The target is an antibiotic biosynthesis monooxygenase family protein from Streptacidiphilus, possibly one domain of it: MTAVDSAADAGLVRVLLRMEVRPGTEADFEQTWLEIGRRIAEQPANLGQQLVRSTTDPHVYFVVTDWADETSFRTFELSAPHQENRAALNRFRVAGEMTVTRLVHRLEVAS
The binder is a nanobody, and its starting sequence is: EVKLVESGGGLVQPGGSLRLSCAASGSTSDIVQMGWYRQTPGKQRDLVADINSKGYINYGDSVKGRFTISRDNTKNTVYLQMNSLKPEDTAVYYCYGETHGWRMYWGQGTQVTVSS

Here is the predicted structure of the unmutated complex.
């Protein structure tokens, strides 16, 4: 897909969240994240989510979430359900850092 | 950087009350949640209560109905009113703050002891 979809790309927000997870809790963290992610996916503005794990530091994960626009993300961010999500993940987390970005280009490789 | 300073801990009899305070200073405009965790020796920190910038409140199950959290945004301060205290509430209570960016800050902790 080499063409930019103006509706899908316009205002698209990608949230990049780095988390360091307490050693020994990785499996429980992954399960908890998955349960939370299924609930977040019910948000109309959520366009997708991924949990990825560093290949060099097995305690480091990145959460990638895509949102239709920043206003929708920020509204969700301050919601009561997400406050509970943060609390549920905080027991596993030793550090975190989030960056909110806007999609500029996406190049797809045809098979 | 955010600095958190808590106060108000101490020794109290069962059924008594205490009020904890935590003041945040520094780069506080990015704080999205403030609250309290507690820890007993040999256990993980457990959520007691937190409150976000929209005023939504979340309590740990064991303290619902007995503890009340409130926030004064003009002073960047949160308060924890602890009523009907029980021996199992004995712990070190830590103030925490969390930024929009998922960075957490912790106070030094204040001891609460409920003893007959």
């Amino acid at each position: 897909m080499t063409a930019v979809d103006s509706a899908a790309d316009a205002g698209l927000v990608r949230v990049l969240l780095r988390m360091e997870v307490r050693p020994g809790t990785e499996a429980d963290f992954e399960q908890t994240w998955l349960e939370i992610g299924r609930r977040i996916a019910e948000q109309p503005a959520n366009l997708g989510q991924q949990l990825v794990r560093s290949t060099t530091d097995p305690h480091v994960y990145f959460v990638v979430t895509d949102w239709a626009d920043e206003t929708s993300f920020r509204t969700f961010e301050l919601s009561a359900p997400h406050q509970e999500n943060r609390a549920a993940l905080n027991r596993f987390r030793v550090a975190g850092e989030m960056t909110v970005t806007r999609l500029v280009h996406r190049l797809e490789v045809a098979s | 950087e955010v600095k958190l300073v808590e106060s108000g801990g101490g020794l109290v009899q069962p059924g008594g009350s205490l009020r904890l305070s935590c003041a945040a200073s520094g780069s506080t405009s990015d704080i999205v949640q403030m609250g309290w965790y507690r820890q007993t020796p040999g256990k993980q920190r457990d959520l007691v209560a937190d409150i976000n910038s929209k005023g939504y409140i979340n309590y740990g199950d064991s303290v619902k109905g007995r503890f009340t959290i409130s926030r004064d945004n003009t002073k960047n301060t949160v308060y924890l009113q602890m009523n009907s205290l029980k021996p199992e509430d004995t712990a070190v209570y830590y103030c925490y703050g969390e930024t929009h960016g998922w960075r957490m800050y912790w106070g030094q902790g204040t001891q609460v002891t409920v003893s007959s």

Both chains are numbered sequentially from the first residue shown. The site on the target combines a helical stretch, from Glu77 to Phe92, with strand residues around Leu17, Met19 and Val94 to Met98. It mixes greasy side chains (Leu17, Leu78, Leu89, Met98) with two arginines, Arg86 and Arg93, and nearby acids, Glu77 and Glu84. In the starting nanobody, Trp102 of CDR3 packs across Leu17, Arg86, Leu89, Arg93, Gly96 and Met98, while Glu98 forms salt bridges with both arginines. In CDR2, Asp50 and Asn52 address Gln83 and the backbone of Leu78. The poses are modelled, and every statement about binding rests on computed interface scores, not on experiment.

The first design combines K54Y in CDR2 with G101S in CDR3, and it is strongly disfavored by the calculation. Tyr54 hydrogen-bonds to the backbone of Leu78 and packs on Gln83, where Lys54 packed on Leu78. Ser101 keeps the backbone pairing with Met98 and adds packing there. Elsewhere, though, Gln33 loses Arg86 and Asp50 loses its hydrogen bonds to Gln83, which may outweigh the local gains. The two substitutions are not separated, and the starting nanobody remains the running best.

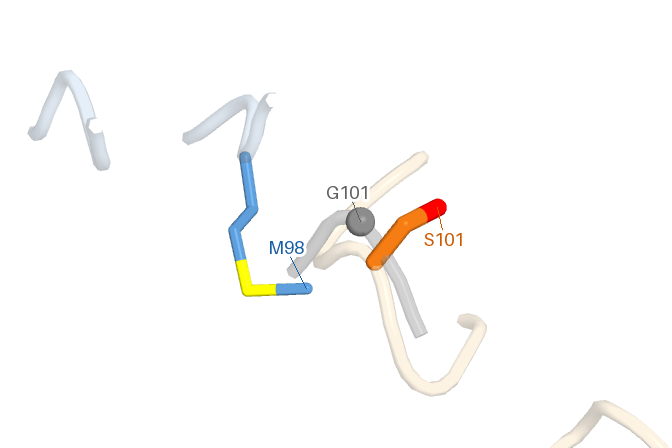
G101S beside target Met98, with the old side chain gray, the new one orange and the target's residue blue. Throughout, dashed lines are the polar contacts of just the one model drawn; only those that persist from model to model count as bonds in the text.

Next come Q33S in CDR1, K54Y in CDR2 and H100K in CDR3, made together on the same starting nanobody. Predicted binding is much weaker. Gln33 packed on Arg86, whereas the shorter Ser33 has no steady target contact. His100 hydrogen-bonded to Glu77 and paired through its backbone with Arg86; Lys100 only grazes Glu77. Tyr54 still packs on Leu78, as the lysine did. Lost reach at position 33 probably contributes, but no single change can be blamed, and the running best stands.

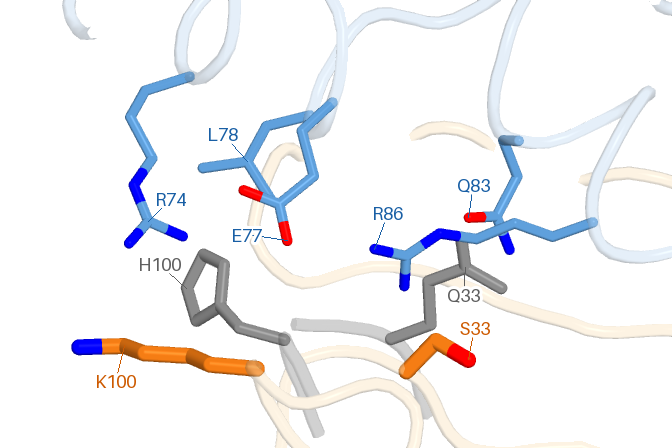
Q33S and H100K, near target residues Glu77, Leu78, Gln83 and Arg86.

The third design carries a single CDR2 substitution, N52S, and falls far below the running best in silico. Asn52 hydrogen-bonds to the backbone of Leu78 and packs on Gln83; Ser52 keeps only a hydrogen bond to Gln83. The contacts of Gln33 with Arg86 and of Asp50 with Gln83 vanish too. Serine is shorter than asparagine, so it plausibly cannot serve both neighbors. Asn52 is retained.

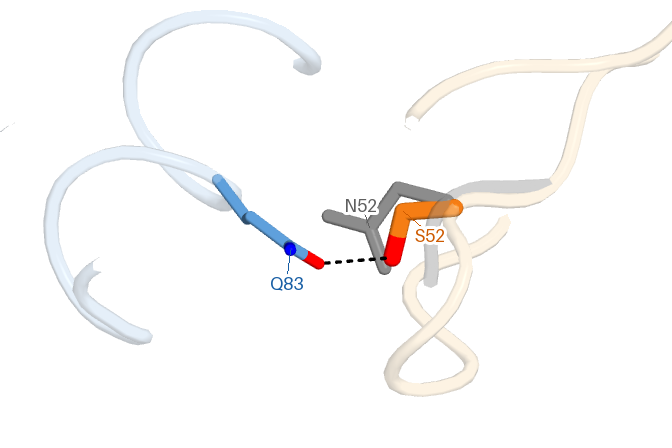
N52S near target Gln83, with the old binder laid onto the new pose.

M104Y, near the end of CDR3, is also tested alone, and it is predicted to weaken binding. Met104 packs on Arg93; Tyr104 packs on both Asn90 and Arg93 and hydrogen-bonds to them. Gln33 and Trp102 even gain packing, on Gln83 and His82. The contacts therefore do not explain the result, a reminder that a longer contact list is no guarantee. Methionine stays.

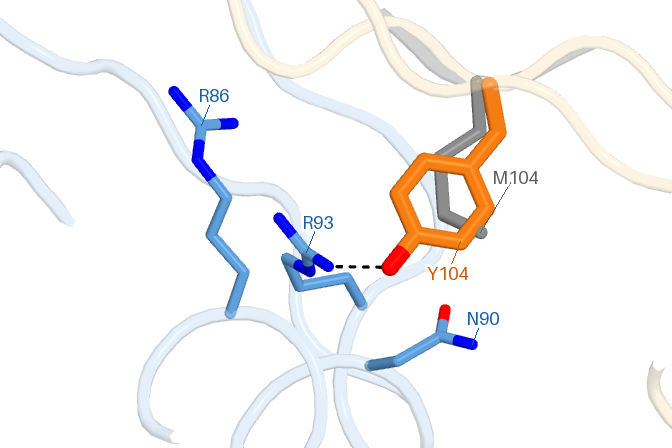
M104Y near target residues Arg86, Asn90 and Arg93.

M34Y in CDR1 and H100K in CDR3 are then paired, and the design underperforms the running best. Residue 34 has no steady target contact as either methionine or tyrosine. Lys100 replaces the histidine's hydrogen bonds with Glu77 and Arg86 by glancing contacts with Arg74, Glu77, Arg86 and Met98. Val32 gains packing on Leu78, but Gln33 loses Arg86 and Trp102 loses Gly96. Placing a positive lysine near two arginines may cost something, though the pair leaves each share open. Neither substitution is carried forward.

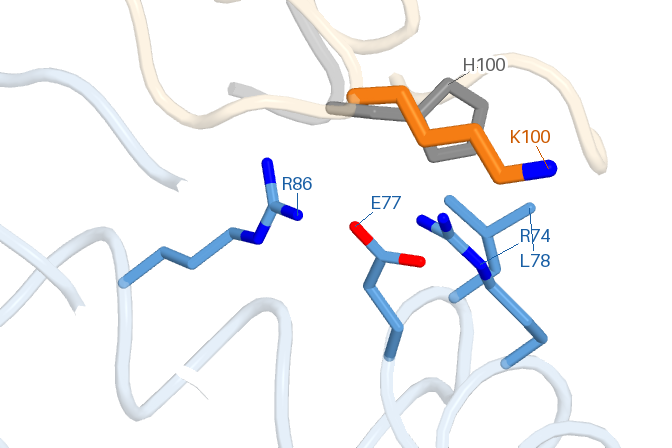
H100K near target residues Arg74, Glu77, Leu78 and Arg86.

E98L changes one CDR3 residue, and the calculation disfavors it heavily. Glu98 forms salt bridges with Arg86 and Arg93 and hydrogen-bonds to Asn90. The model places the leucine variant too uncertainly for its contacts to be read. Still, an uncharged side chain cannot pair with the two arginines, which is the likeliest reason for the drop. The glutamate stays.

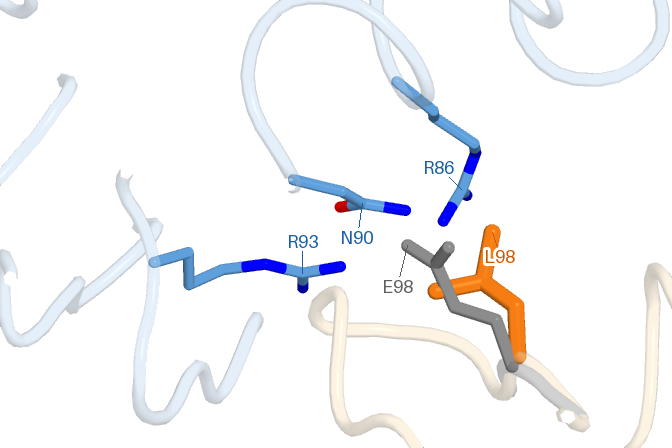
E98L near target residues Arg86, Asn90 and Arg93, with the variant laid onto the earlier design's pose.

M34Y now returns alone, on the starting nanobody, and it outperforms the running best in silico. Tyr34, like Met34, makes no steady target contact; the only listed gain is Val32 packing on Leu78. That gain also appeared when M34Y was paired with H100K, so the contacts do not account for the improvement, and any benefit may arise within the binder. The comparison does show that adding H100K to M34Y alone is unfavorable in the model. M34Y becomes part of the running best.

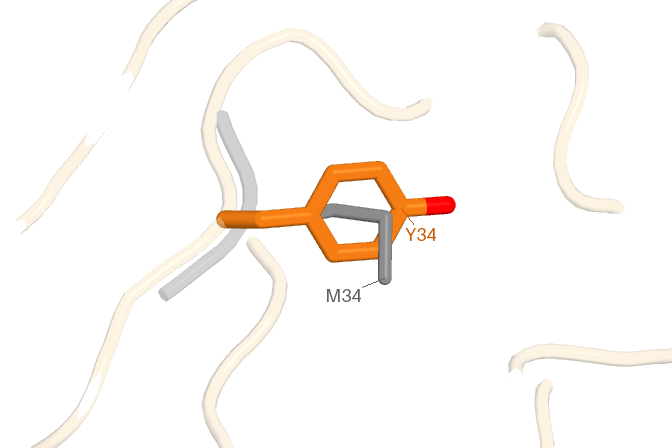
M34Y in CDR1, where no target residue lies close enough to be drawn.

On that background, Y56S in CDR2 joins E98D and H100K in CDR3, and the modelled interface improves. Tyr56 gives up packing on Ser79 and Ala80 and a backbone hydrogen bond to Gln83; Ser56 has no steady contact here. Asp98 preserves the salt bridges with Arg86 and Arg93 and gains a hydrogen bond to Asn90. Lys100 again only grazes the target, while Tyr37 now reaches the backbone of Asn90 and Arg91. Because H100K was unfavorable beside M34Y alone, Y56S, E98D or both probably compensate for it; retaining the acid at 98 fits that reading. All three substitutions enter the running best.

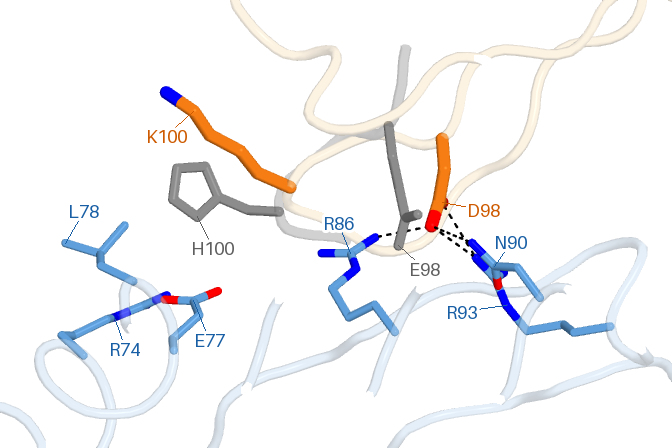
E98D and H100K near target residues Glu77, Arg86, Asn90 and Arg93.

S53M and K54Y alter neighboring CDR2 residues, and predicted binding is stronger again. Ser53 made no steady contact, whereas Met53 packs on Gln83. Lys54 packed on Ala80 and Gln83; Tyr54 keeps both, adds Ser79 and hydrogen-bonds to the backbone of Leu78. Asn52 also gains packing on Gln83. Larger side chains that cover more of this patch plausibly help. K54Y featured in two weaker designs, so its value may depend on its companions. Both substitutions are carried forward.

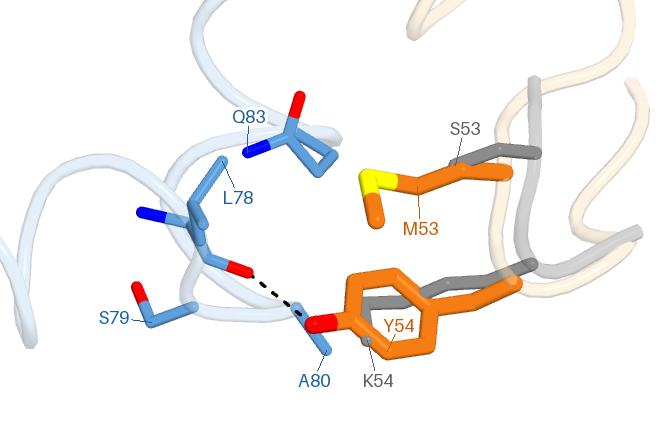
S53M and K54Y near target residues Leu78, Ser79, Ala80 and Gln83.

V32Q in CDR1, Y54L and S56K in CDR2 form the next design, and predicted binding drops sharply. Gln32 still packs on Arg86, as Val32 did. Leu54 keeps Ala80 but loses Ser79, Gln83 and the hydrogen bond to Leu78's backbone. Ser56, which in the running best hydrogen-bonds to Glu84, becomes a lysine that merely brushes it. Leucine cannot make the side-chain hydrogen bond of tyrosine, a plausible part of the loss, although three changes are entangled. The running best is unchanged.

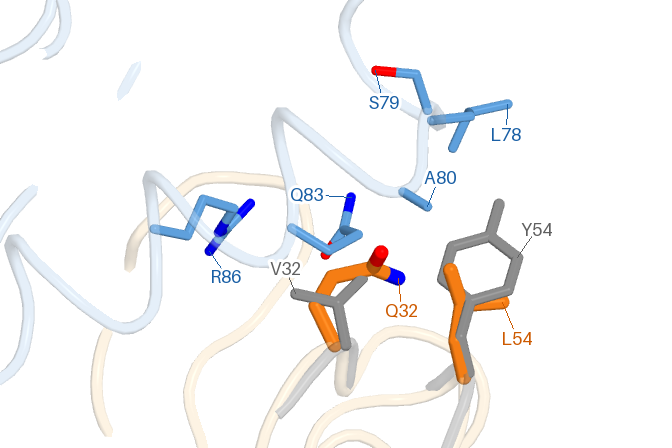
V32Q and Y54L near target residues Leu78, Ser79, Ala80, Gln83 and Arg86.

D98Q and W102Q both fall in CDR3, and the pair is much less favorable than the running best. Gln98 retains the hydrogen bond to Asn90 but not the salt bridges with Arg86 and Arg93. Gln102 still packs on Leu17 and Met98 and hydrogen-bonds to Arg93, but it loses the tryptophan's packing on Met19, Arg86, Leu89 and Arg93. Removing charge and aromatic bulk together probably hurts, in unknown proportions. Asp98 and Trp102 remain.

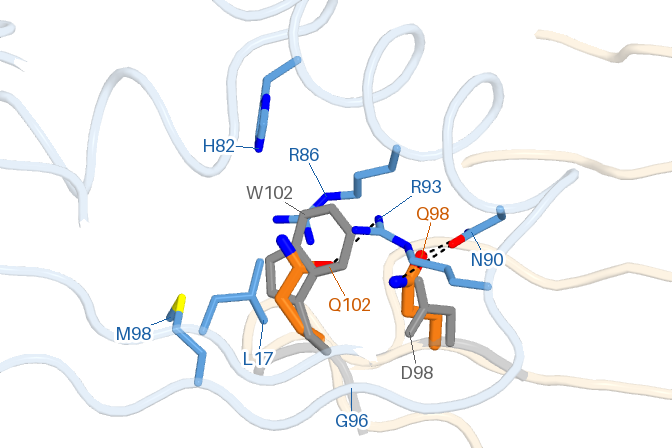
D98Q and W102Q near target residues Leu17, Arg86, Asn90, Arg93 and Met98.

W102D tests position 102 by itself, and the modelled interface deteriorates badly. Asp102 gains a salt bridge with Arg86 and keeps packing on Leu17 and Met98, but contacts with Met19, Leu89 and Arg93 disappear, along with the backbone hydrogen bond to Arg93. A small charged side chain is probably a poor substitute for a large aromatic one on this partly greasy surface, even with an arginine to pair with. Tryptophan is kept.

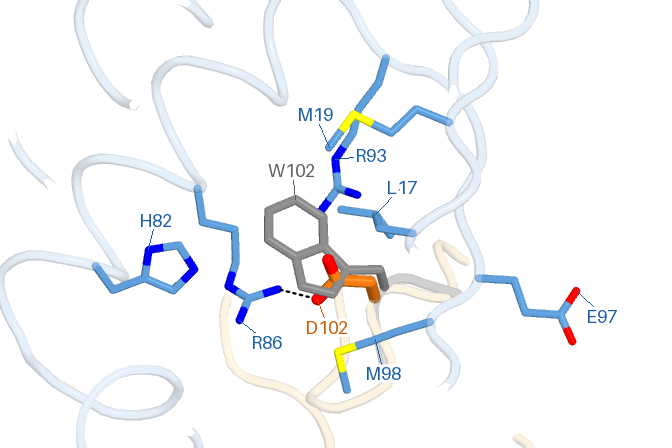
W102D near target residues Leu17, Met19, Arg86, Arg93 and Met98.

V32H in CDR1 and W102N in CDR3 are combined next, and the calculation rates the design below the running best. His32 exchanges packing on Arg86 for a hydrogen bond to it. Asn102 hydrogen-bonds to Arg86 and keeps the backbone link to Arg93, yet packs only on Leu17 and Met98. The lost aromatic surface is again a reasonable suspect, though V32H is not isolated. Neither change is adopted.

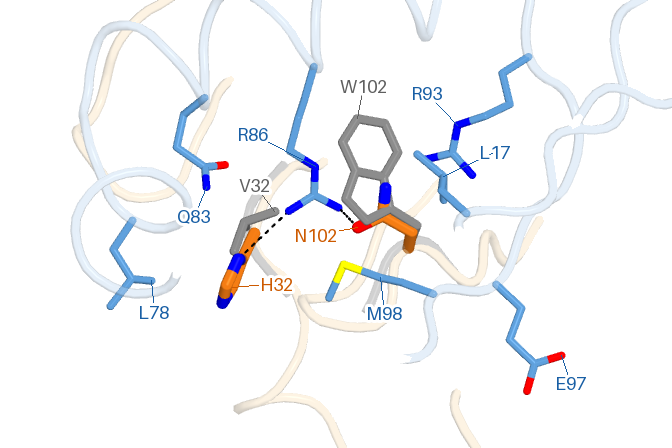
V32H and W102N near target residues Leu17, Leu78, Arg86, Arg93 and Met98.

V32Y in CDR1 and N58F in CDR2 leave predicted binding about level with the running best. Tyr32 keeps Arg86 and adds Leu78; Phe58 packs on Arg91, where Asn58 only skimmed Glu84 and Ala87. Asp50 gains a salt bridge with Arg91, but Asn52 loses its packing on Gln83 and Lys100 its packing on Leu78. Gains and losses may roughly cancel. The running best is not replaced.

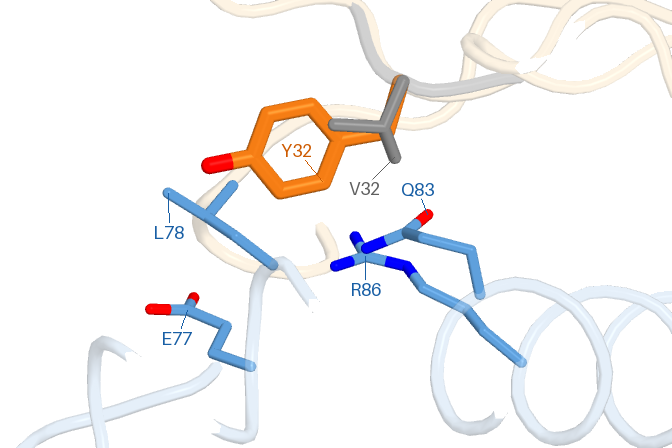
V32Y near target residues Glu77, Leu78, Gln83 and Arg86.

V32W in CDR1 is joined by M53K and Y54M in CDR2, and this design is predicted to bind far more weakly. Trp32 spreads over Glu77, Leu78, Gln83 and Arg86, where Val32 packed only on Arg86. Meanwhile Lys53 and Met54 make only fleeting contacts, and the tyrosine's hydrogen bond to the backbone of Leu78 is gone. The weakened CDR2 patch may outweigh the broader CDR1 contact, but the three effects cannot be separated. The running best holds.

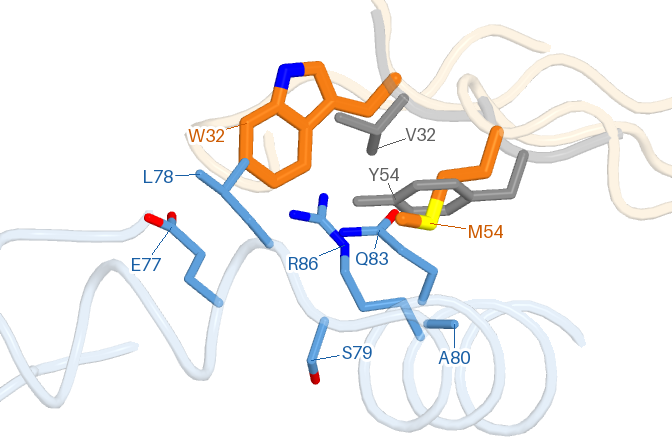
V32W and Y54M near target residues Glu77, Leu78, Ala80, Gln83 and Arg86.

The last design joins M53Y in CDR2 to D98Q and K100Q in CDR3, and it lies far below the running best in the calculation. Tyr53 packs on Leu78 and Gln83 and hydrogen-bonds to the backbone of Leu78; Gln100 gains a hydrogen bond to Glu77. Gln98, however, keeps Asn90 without the salt bridges to Arg86 and Arg93. Loss of that charge pairing is a plausible cause, though not an isolated one. None of the three is retained.

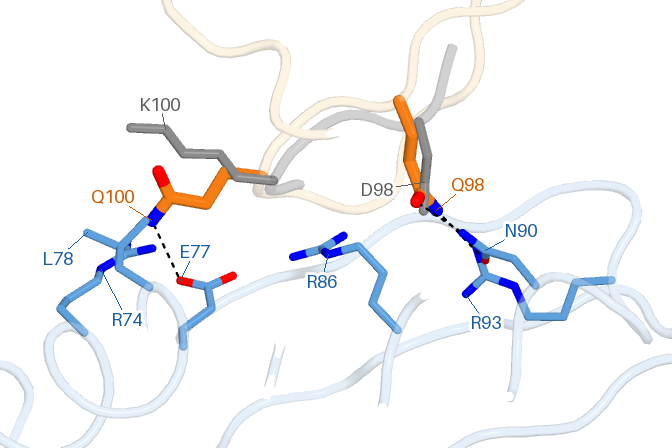
D98Q and K100Q near target residues Glu77, Leu78, Arg86, Asn90 and Arg93.

The overall best is therefore the design carrying M34Y, S53M, K54Y, Y56S, E98D and H100K, with predicted binding far stronger than that of the starting nanobody: EVKLVESGGGLVQPGGSLRLSCAASGSTSDIVQYGWYRQTPGKQRDLVADINMYGSINYGDSVKGRFTISRDNTKNTVYLQMNSLKPEDTAVYYCYGDTKGWRMYWGQGTQVTVSS

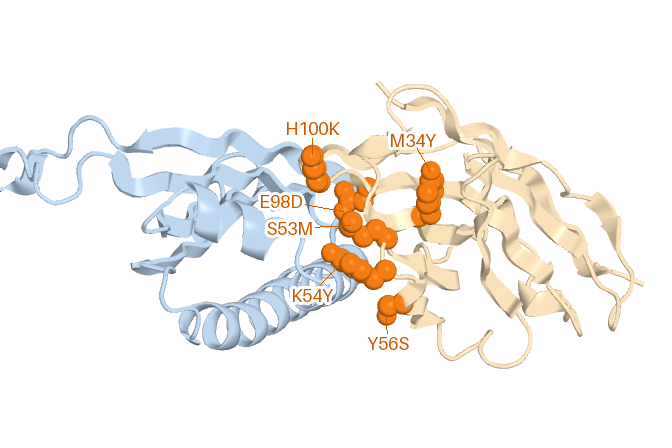
The whole final complex, with the target pale blue, the binder pale orange and the side chains that differ from the start shown as orange spheres.

For this target, the predictions favor a CDR3 that pairs charge with aromatic bulk. Position 98 calls for an acid facing Arg86 and Arg93: leucine alone is strongly disfavored, and glutamine appears only in much weaker designs, always with other changes. Position 102 calls for tryptophan over Leu17, Met19, Leu89 and Met98; aspartate fails by itself in the model, and glutamine and asparagine fare poorly in combinations. Methionine is preferred to tyrosine at 104, for reasons the contacts do not reveal.

In CDR2, the calculation favors asparagine at 52, where serine is too little, and the pair Met53 and Tyr54 over Leu78, Ser79, Ala80 and Gln83. Tyr54 is not a remedy in every setting, and its replacements by leucine and methionine were tested only alongside other changes. In CDR1, tyrosine at 34 helps without touching the target, while position 32 appears to accept tyrosine, at least together with N58F. Lysine at 100 is best treated as conditional, since it is unfavorable beside M34Y alone yet belongs to the best design. Above all, the predictions advise against giving up the acid at 98 or the tryptophan at 102 for new polar contacts.